# Reading a minibinder interface on an HK97 gp10 family phage protein

The surface covered by the binder ran from a lysine- and arginine-rich helix, across a group of strands with exposed phenylalanines, to a loop of mostly small residues. It belonged to an HK97 gp10 family phage protein from Nitrososphaerota, possibly a single domain of it. Nothing here was measured: every structure and outcome is a computed prediction.

Target sequence: MKGLDDELGPLLNKLEKKIKRRRLEKNKRKEMELVPEKGFSEICEKIILPVMVEYKKFLETKEESVLLNCAIEKSQQLVKGITFELKDSNPISNYRARRITFFPRDGRVHIFEEGTLGDAHPIEASYAKNEITEELVRKRLTGLIKEYVDKLLNSLK

Starting binder: GITDEQFSEIQQYAYNMLKSKEEDAEEAFQKLVDFVKENGIKLSEKQFKTLDTYLYVRPMMENLSQENFIRAMDFLLDQVEDN

Structure prediction before any mutation:
Amino acid sequence: MKGLDDELGPLLNKLEKKIKRRRLEKNKRKEMELVPEKGFSEICEKIILPVMVEYKKFLETKEESVLLNCAIEKSQQLVKGITFELKDSNPISNYRARRITFFPRDGRVHIFEEGTLGDAHPIEASYAKNEITEELVRKRLTGLIKEYVDKLLNSLK
Amino acid sequence: GITDEQFSEIQQYAYNMLKSKEEDAEEAFQKLVDFVKENGIKLSEKQFKTLDTYLYVRPMMENLSQENFIRAMDFLLDQVEDN
Repeated sequence: MKGLDDELGPLLNKLEKKIKRRRLEKNKRKEMELVPEKGFSEICEKIILPVMVEYKKFLETKEESVLLNCAIEKSQQLVKGITFELKDSNPISNYRARRITFFPRDGRVHIFEEGTLGDAHPIEASYAKNEITEELVRKRLTGLIKEYVDKLLNSLK
Repeated sequence: GITDEQFSEIQQYAYNMLKSKEEDAEEAFQKLVDFVKENGIKLSEKQFKTLDTYLYVRPMMENLSQENFIRAMDFLLDQVEDN
């Protein structure tokens, strides 16, 4: 028993530890997914959506001159998130869209910025609810638009 | 880790499962499982987190199954590299 425990014990302990950690993680994730998120609707209505609408209206005044279209998409389920999306005005185009989603999870507000659907390398961030300010949203939307326009200009060279 | 192409395919299989009706969900899940096993898929922690986030936010515009989301992510968590 002593020789076997010395030789195999560390590996078996590592395995048991990994199995227990995975089980705990799975249970924690299930619990979090069942708890309703609170407070995001207010942040969305008072801070995020108004800024998105302002940016959308601005871009609509420029649509013909920059061939740019934007959409604001809200979840039909109250707490899932809001997306600002920039895309080619041609709906049949395979052109890659750029979009940013604000969504609540784990008591925080997350940002998920993609250059295309299913982007393997998105820009991600998370913030406390009180850190979501008009200035933060403006900075993110301005950055999103700049990146998209820069990409278009580069593709036209 | 996996390639960007394999990442996209996993997203598509998992998304198809999430939008499946209850009667089709088991078949869709098995397709995800088969793809992962046939290709020896091992995810980095970053790739898992990105998939988790993507599959969490994408169905928010549609009435998709939370149960299927949890099931898919439980399976994918088991494919994360031990590094």

The binder, a helical protein of 83 residues, set helix 1 against the target's loop, helix 3 across the strands, and helix 4 and its tail along the basic helix. A script chose the substitutions, all in the binder. Each mutant was built on and compared with the incumbent, the best design up to that point.

## 1. Tyr54Val and Tyr56Asp

Tyr54Val with Tyr56Asp was predicted to weaken binding greatly. Both tyrosines sat in helix 3. Tyr54 had rested against the target's Phe112 and Gly118, while Tyr56 lay against Glu33, Phe103 and Arg105 and hydrogen-bonded to the Pro104 backbone. The mutant could not be placed reliably, perhaps because the smaller side chains left the target's phenylalanines poorly covered.

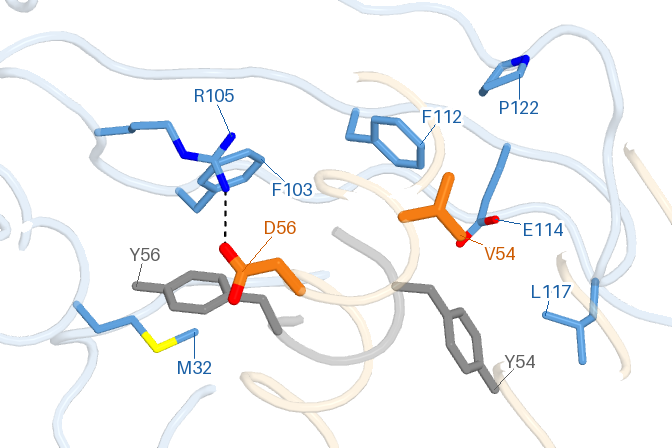
Tyr54Val and Tyr56Asp near the target's Phe103, Arg105 and Phe112, with old side chains gray, new ones orange and target residues blue. In every panel, a dashed line is a polar contact in that particular model; a bond that most other predictions lack is treated as absent in the text.

## 2. Gln11Asn and Asp74Asn

With Gln11Asn and Asp74Asn, the modelled interaction was essentially unchanged. The shorter Asn11 in helix 1 lost glutamine's hydrogen bond to the target's Gly118 backbone, while Asn74 in helix 4 still met Lys26. A new bond from binder Tyr54 to the target's Asp119 backbone may have compensated. The starting design remained the incumbent.

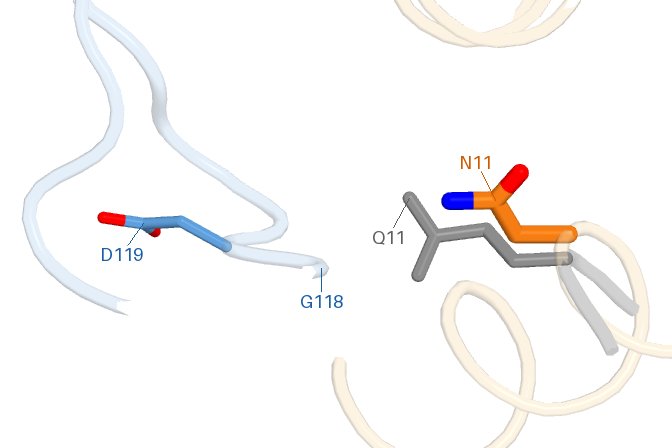
Gln11Asn beside the target's Gly118 and Asp119.

## 3. Asp4Ser and Ile70Asn

The mutant carrying Asp4Ser and Ile70Asn underperformed by a wide margin in silico. Asp4 in helix 1 had hydrogen-bonded to the target's His121, and Ile70 in helix 4 had leaned on Lys30 and Glu33. No dependable binding arrangement emerged. A shorter reach at position 4, lost hydrophobic bulk at 70, or both could have been responsible.

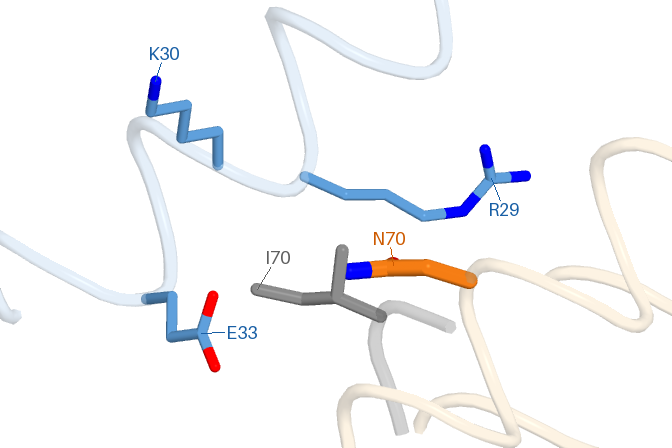
Ile70Asn near the target's Arg29, Lys30 and Glu33.

## 4. Asp52Thr, Tyr56Gln and Asp82Gln

Asp52Thr, Tyr56Gln and Asp82Gln together made the modelled interaction weaker. Asp52 in helix 3 had formed salt bridges with the target's Arg29 and Arg105, and Asp82 in the tail with Lys18. Neither neutral replacement held a lasting contact. The binder shifted, and Gln56 left the target's Phe103 while engaging Met32, Leu34 and Arg105. Lost charge pairing and lost aromatic contact were both plausible causes.

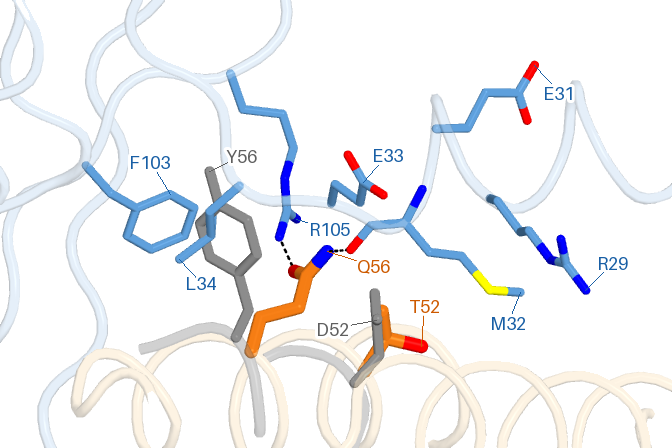
Tyr56Gln and Asp52Thr near the target's Arg29, Met32, Leu34, Phe103 and Arg105.

## 5. Met73Val

Met73Val was predicted to strengthen binding. Methionine at this helix 4 position had only grazed the target's Arg29, whereas valine settled against it. Arginine has a nonpolar stem beneath its charged tip, which probably suited valine. Across the interface, binder Asp4 and Ser8 also gained contact with the target's loop. This mutant became the incumbent.

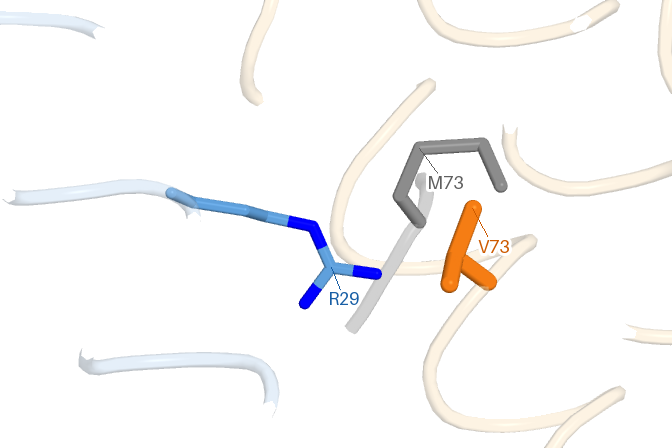
Met73Val beside the target's Arg29.

## 6. Val73Tyr

Val73Tyr performed on a par with the incumbent in silico. Tyrosine kept the contact with the target's Arg29 and reached Glu25, forming a hydrogen bond there. Contact with Arg29, common to valine and tyrosine, seemed to matter more than side-chain size. Val73 stayed.

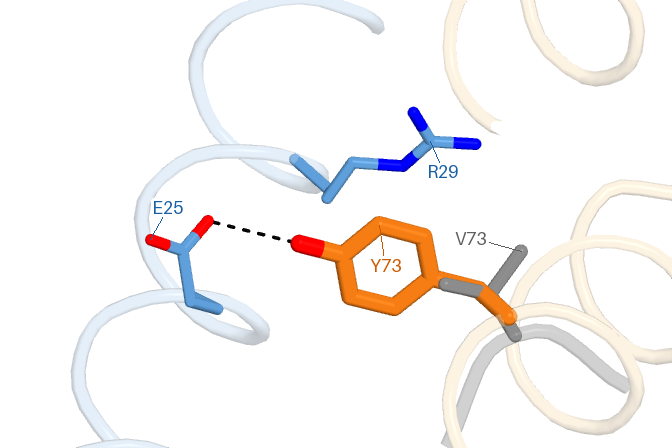
Val73Tyr beside the target's Glu25 and Arg29.

## 7. Phe7Gly

After Phe7Gly, the modelled interaction became much weaker. The phenylalanine in helix 1 had lain against the target's Ala120, and without it the binder had no trustworthy placement. Glycine removes the whole side chain and also tends to destabilize helices, so the cost may have involved both the interface and the binder's fold.

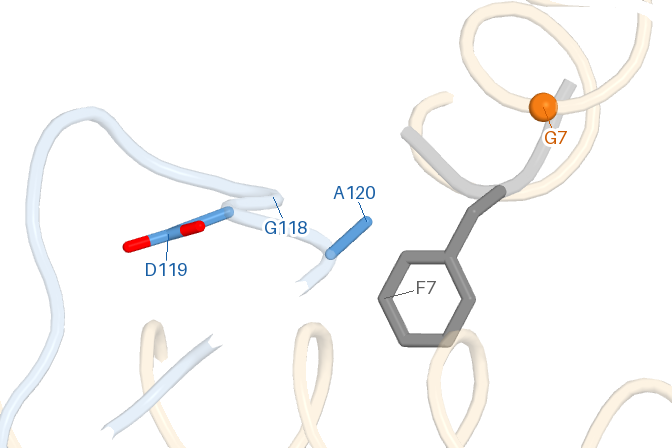
Phe7Gly, with the mutant overlaid on the incumbent's pose, near the target's Gly118, Asp119 and Ala120.

## 8. Tyr54Phe and Met60Ile

Tyr54Phe combined with Met60Ile outperformed the incumbent in silico. In helix 3, Phe54 kept the contact with the target's Phe112 and added Leu117, nonpolar partners well suited to a ring without a hydroxyl. Ile60 touched the target's Lys80 and Phe103, just as methionine had. Their separate contributions were unknown, and both were carried forward.

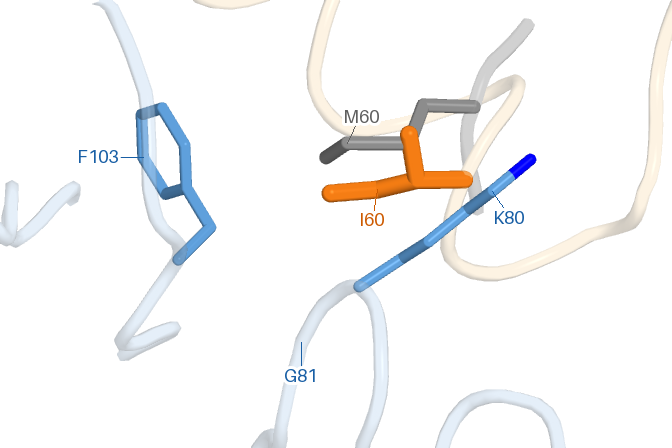
Met60Ile near the target's Lys80, Gly81 and Phe103.

## 9. Thr50Lys and Asp78Gln

Thr50Lys and Asp78Gln left predicted binding about where it was. Thr50 in helix 3 had touched the target's Phe112 and Pro122 and hydrogen-bonded to Glu124; lysine retained only Pro122. In helix 4, Gln78 gave up the salt bridge to the target's Lys26. New contacts from binder Lys49 and Met61 may have offset these losses. Neither substitution was kept.

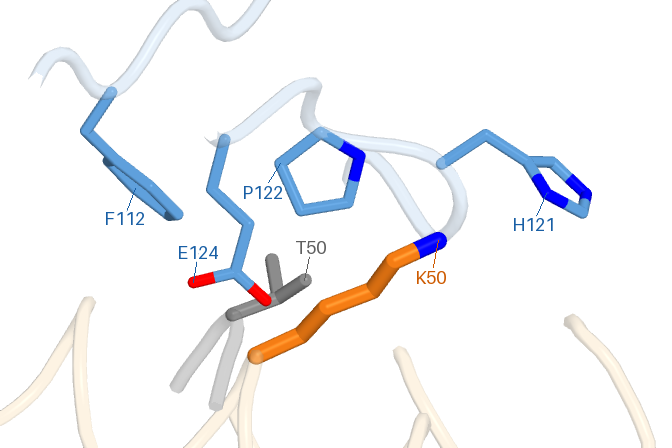
Thr50Lys near the target's Phe112, Pro122 and Glu124.

## 10. Lys49Arg

Lys49Arg had no appreciable effect on the modelled interaction. Lysine at this helix 3 position had merely brushed the target's Glu124, and arginine found no consistent partner. Exchanging positive residues at the rim apparently mattered little, and Lys49 remained.

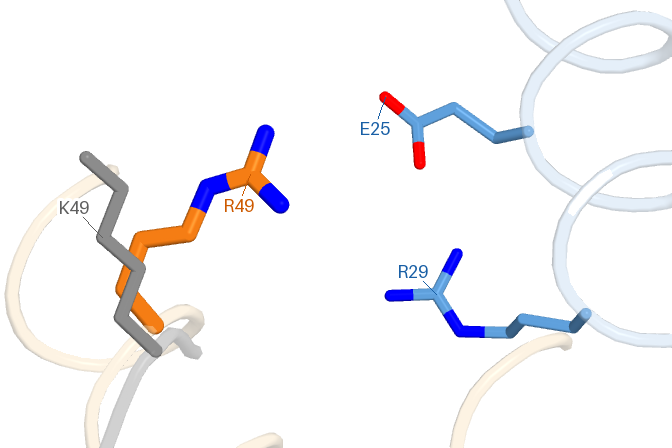
Lys49Arg, shown with the target's Glu25 and Arg29.

## 11. Phe7Tyr

The modelled interaction grew stronger with Phe7Tyr. The helix 1 ring still covered the target's Ala120 and now extended to Asp119, although no hydrogen bond appeared. Taken with the glycine result, this suggested that the position rewarded broad coverage of the loop. Tyr7 joined the incumbent.

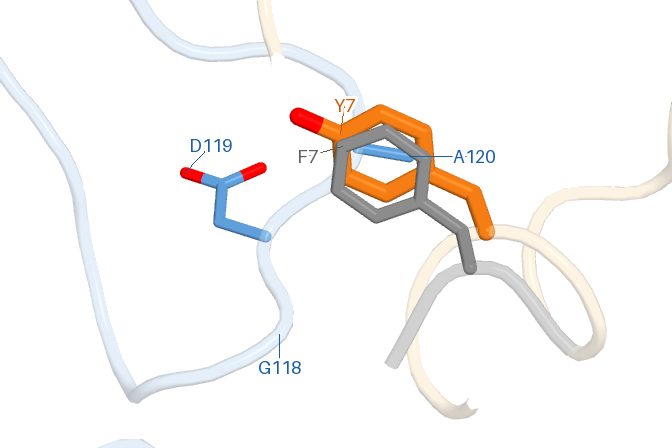
Phe7Tyr against the target's Gly118, Asp119 and Ala120.

## 12. Asp4Glu, Thr50Arg and Ile60Gln

Asp4Glu, Thr50Arg and Ile60Gln were jointly predicted to weaken binding. Glu4 preserved aspartate's contacts with the target's Ala120 and His121. Arg50 traded Phe112 and Glu124 for a hydrogen bond to the Ala120 backbone, and Gln60 bonded to the Lys80 backbone but lost Phe103. Since the earlier Lys50 mutant had tolerated similar losses, the polar residue at 60 was a reasonable, though unproven, suspect.

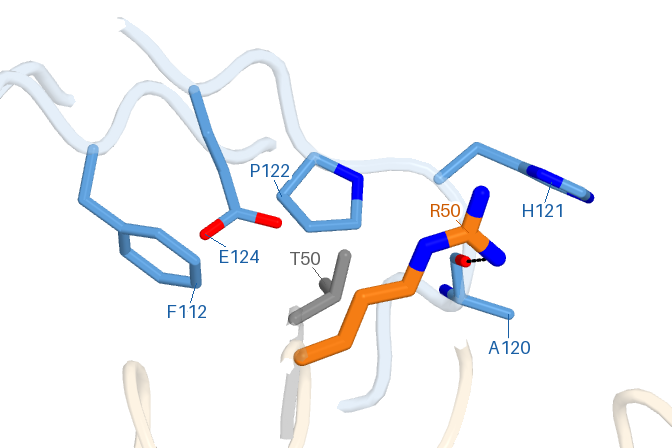
Thr50Arg near the target's Phe112, Ala120, Pro122 and Glu124.

## 13. Ala28Glu, Pro59Met and Phe69Tyr

In silico, the mutant with Ala28Glu, Pro59Met and Phe69Tyr outperformed the incumbent. Position 28 in helix 2 made no sustained target contact before or after. Pro59 had made none either, but Met59 reached the target's Met32 and Leu34, and removing proline may have steadied helix 3. In helix 4, Phe69 had touched the target's Glu33; Tyr69 instead met Arg29 and Met32 and hydrogen-bonded to Arg105. All three substitutions were carried forward, their individual effects unresolved.

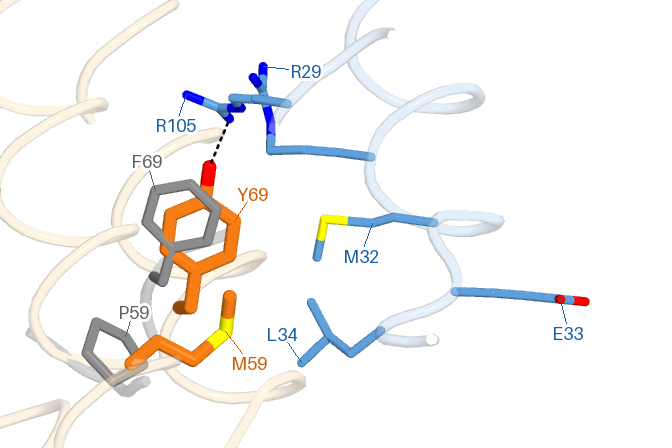
Phe69Tyr and Pro59Met near the target's Arg29, Met32, Leu34 and Arg105.

## 14. Phe54Tyr and Tyr56Asp

Phe54Tyr with Tyr56Asp made the modelled interaction far weaker. Tyr54 kept its contacts with the target's Phe112 and Leu117 and added Glu114. Asp56 formed a salt bridge with Arg105 but abandoned Met32, Leu34 and Phe103, while binder Asp52 lost its own bridge to that arginine. Earlier incumbents had carried Tyr54, so the missing ring at 56 was the likelier cause, though it was never tested alone.

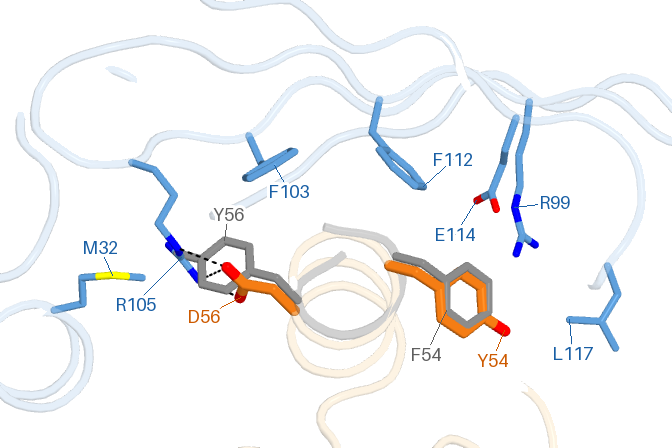
Tyr56Asp and Phe54Tyr near the target's Met32, Phe103, Arg105, Phe112 and Leu117.

## 15. Phe48Tyr

Predicted binding held level with Phe48Tyr. The phenylalanine in helix 3 had scarcely reached the target's Arg29, whereas tyrosine hydrogen-bonded to Glu25 and Arg29. Exposed hydrogen bonds compete with water, which may explain why they brought no clear gain. The incumbent kept Phe48.

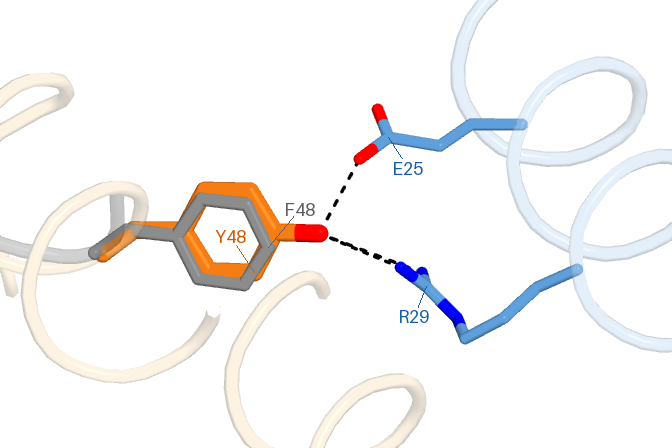
Phe48Tyr beside the target's Glu25 and Arg29.

## 16. Asp4Gln, Tyr15Met and Val57Leu

Asp4Gln, Tyr15Met and Val57Leu together underperformed heavily in silico. The binder shifted and helix 1 lost much of its hold on the target's loop: position 4 left Ala120 and His121, position 15 left Leu117, and Ser8 and Gln11 left Gly118. Leu57 in helix 3 kept valine's partners, the target's Thr101, Phe103 and Phe112. Either helix 1 substitution could have loosened the loop contacts, or the bulkier leucine could have displaced the binder.

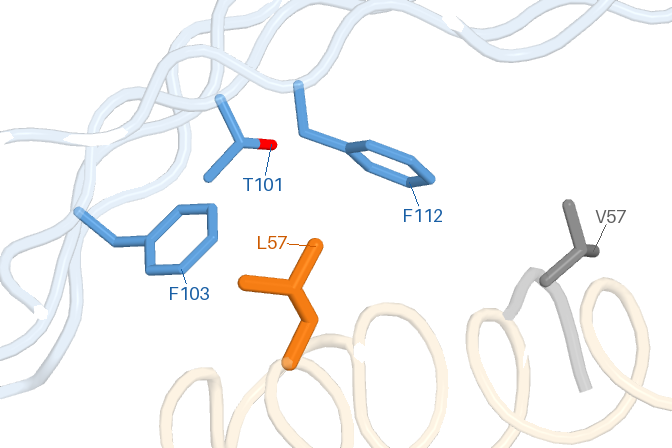
Val57Leu, with the incumbent overlaid on the mutant's pose, near the target's Thr101, Phe103 and Phe112.

## 17. Ser8Arg and Asn63Gly

Ser8Arg and Asn63Gly were predicted to leave binding much the same. Arg8 in helix 1 touched the target's Gly118 as serine had, and position 63, in a binder loop, had no regular target partner in either form. Salt bridges from binder Arg58 and Asp78 to the target's Glu114 and Arg22, respectively, disappeared without evident cost. The incumbent stood.

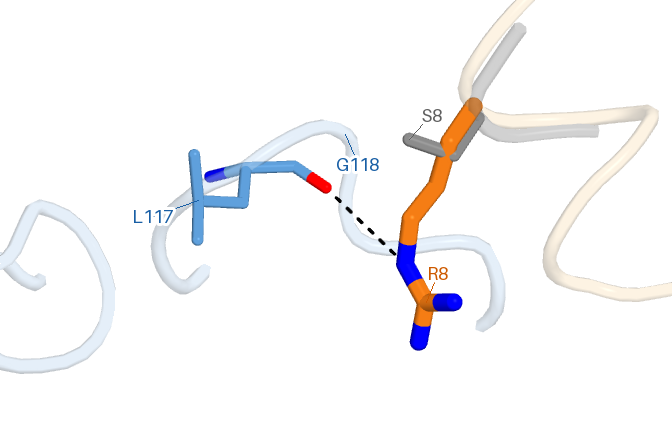
Ser8Arg beside the target's Leu117 and Gly118.

## The best design

Mutant 13 was the best overall, carrying Phe7Tyr, Ala28Glu, Tyr54Phe, Pro59Met, Met60Ile, Phe69Tyr and Met73Val. Its interface was modelled with confidence, and its predicted binding was far stronger than that of the starting design.

Final binder: GITDEQYSEIQQYAYNMLKSKEEDAEEEFQKLVDFVKENGIKLSEKQFKTLDTFLYVRMIMENLSQENYIRAVDFLLDQVEDN

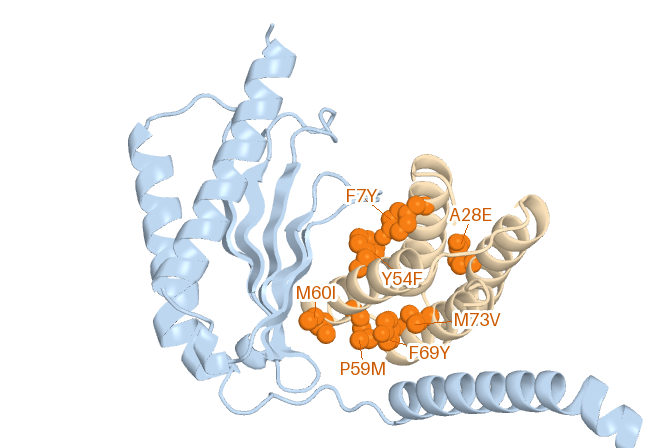
The whole final complex, with the target pale blue, the binder pale orange and side chains that differ from the start as orange spheres.

## What this target wants from a binder

At the centre, the predictions favored aromatic and nonpolar side chains over the target's Phe103 and Phe112: Phe54, Tyr56, Val57 and Ile60 on binder helix 3. Beside them, Met59 and Tyr69 covered the target's Met32 and covered or bonded to Leu34 and Arg105, respectively. Much of this evidence came from combined substitutions.

At the target's loop, they favored an aromatic ring at binder position 7, with tyrosine ahead of phenylalanine, and probably an acidic residue at 4 facing His121. Along the basic helix, they favored valine or tyrosine at 73 against the target's Arg29. Binder Asp52 and Asp82 complemented the target's Arg105 and Lys18, although the charges at binder positions 74 and 78 appeared dispensable.

The predictions argued against glycine at 7 and against combinations that put polar residues at 56, 60 or 70 or neutral ones at 4. Extra hydrogen bonds at the rim brought little, and new polar contacts did not appear to repay the loss of nonpolar coverage at the centre.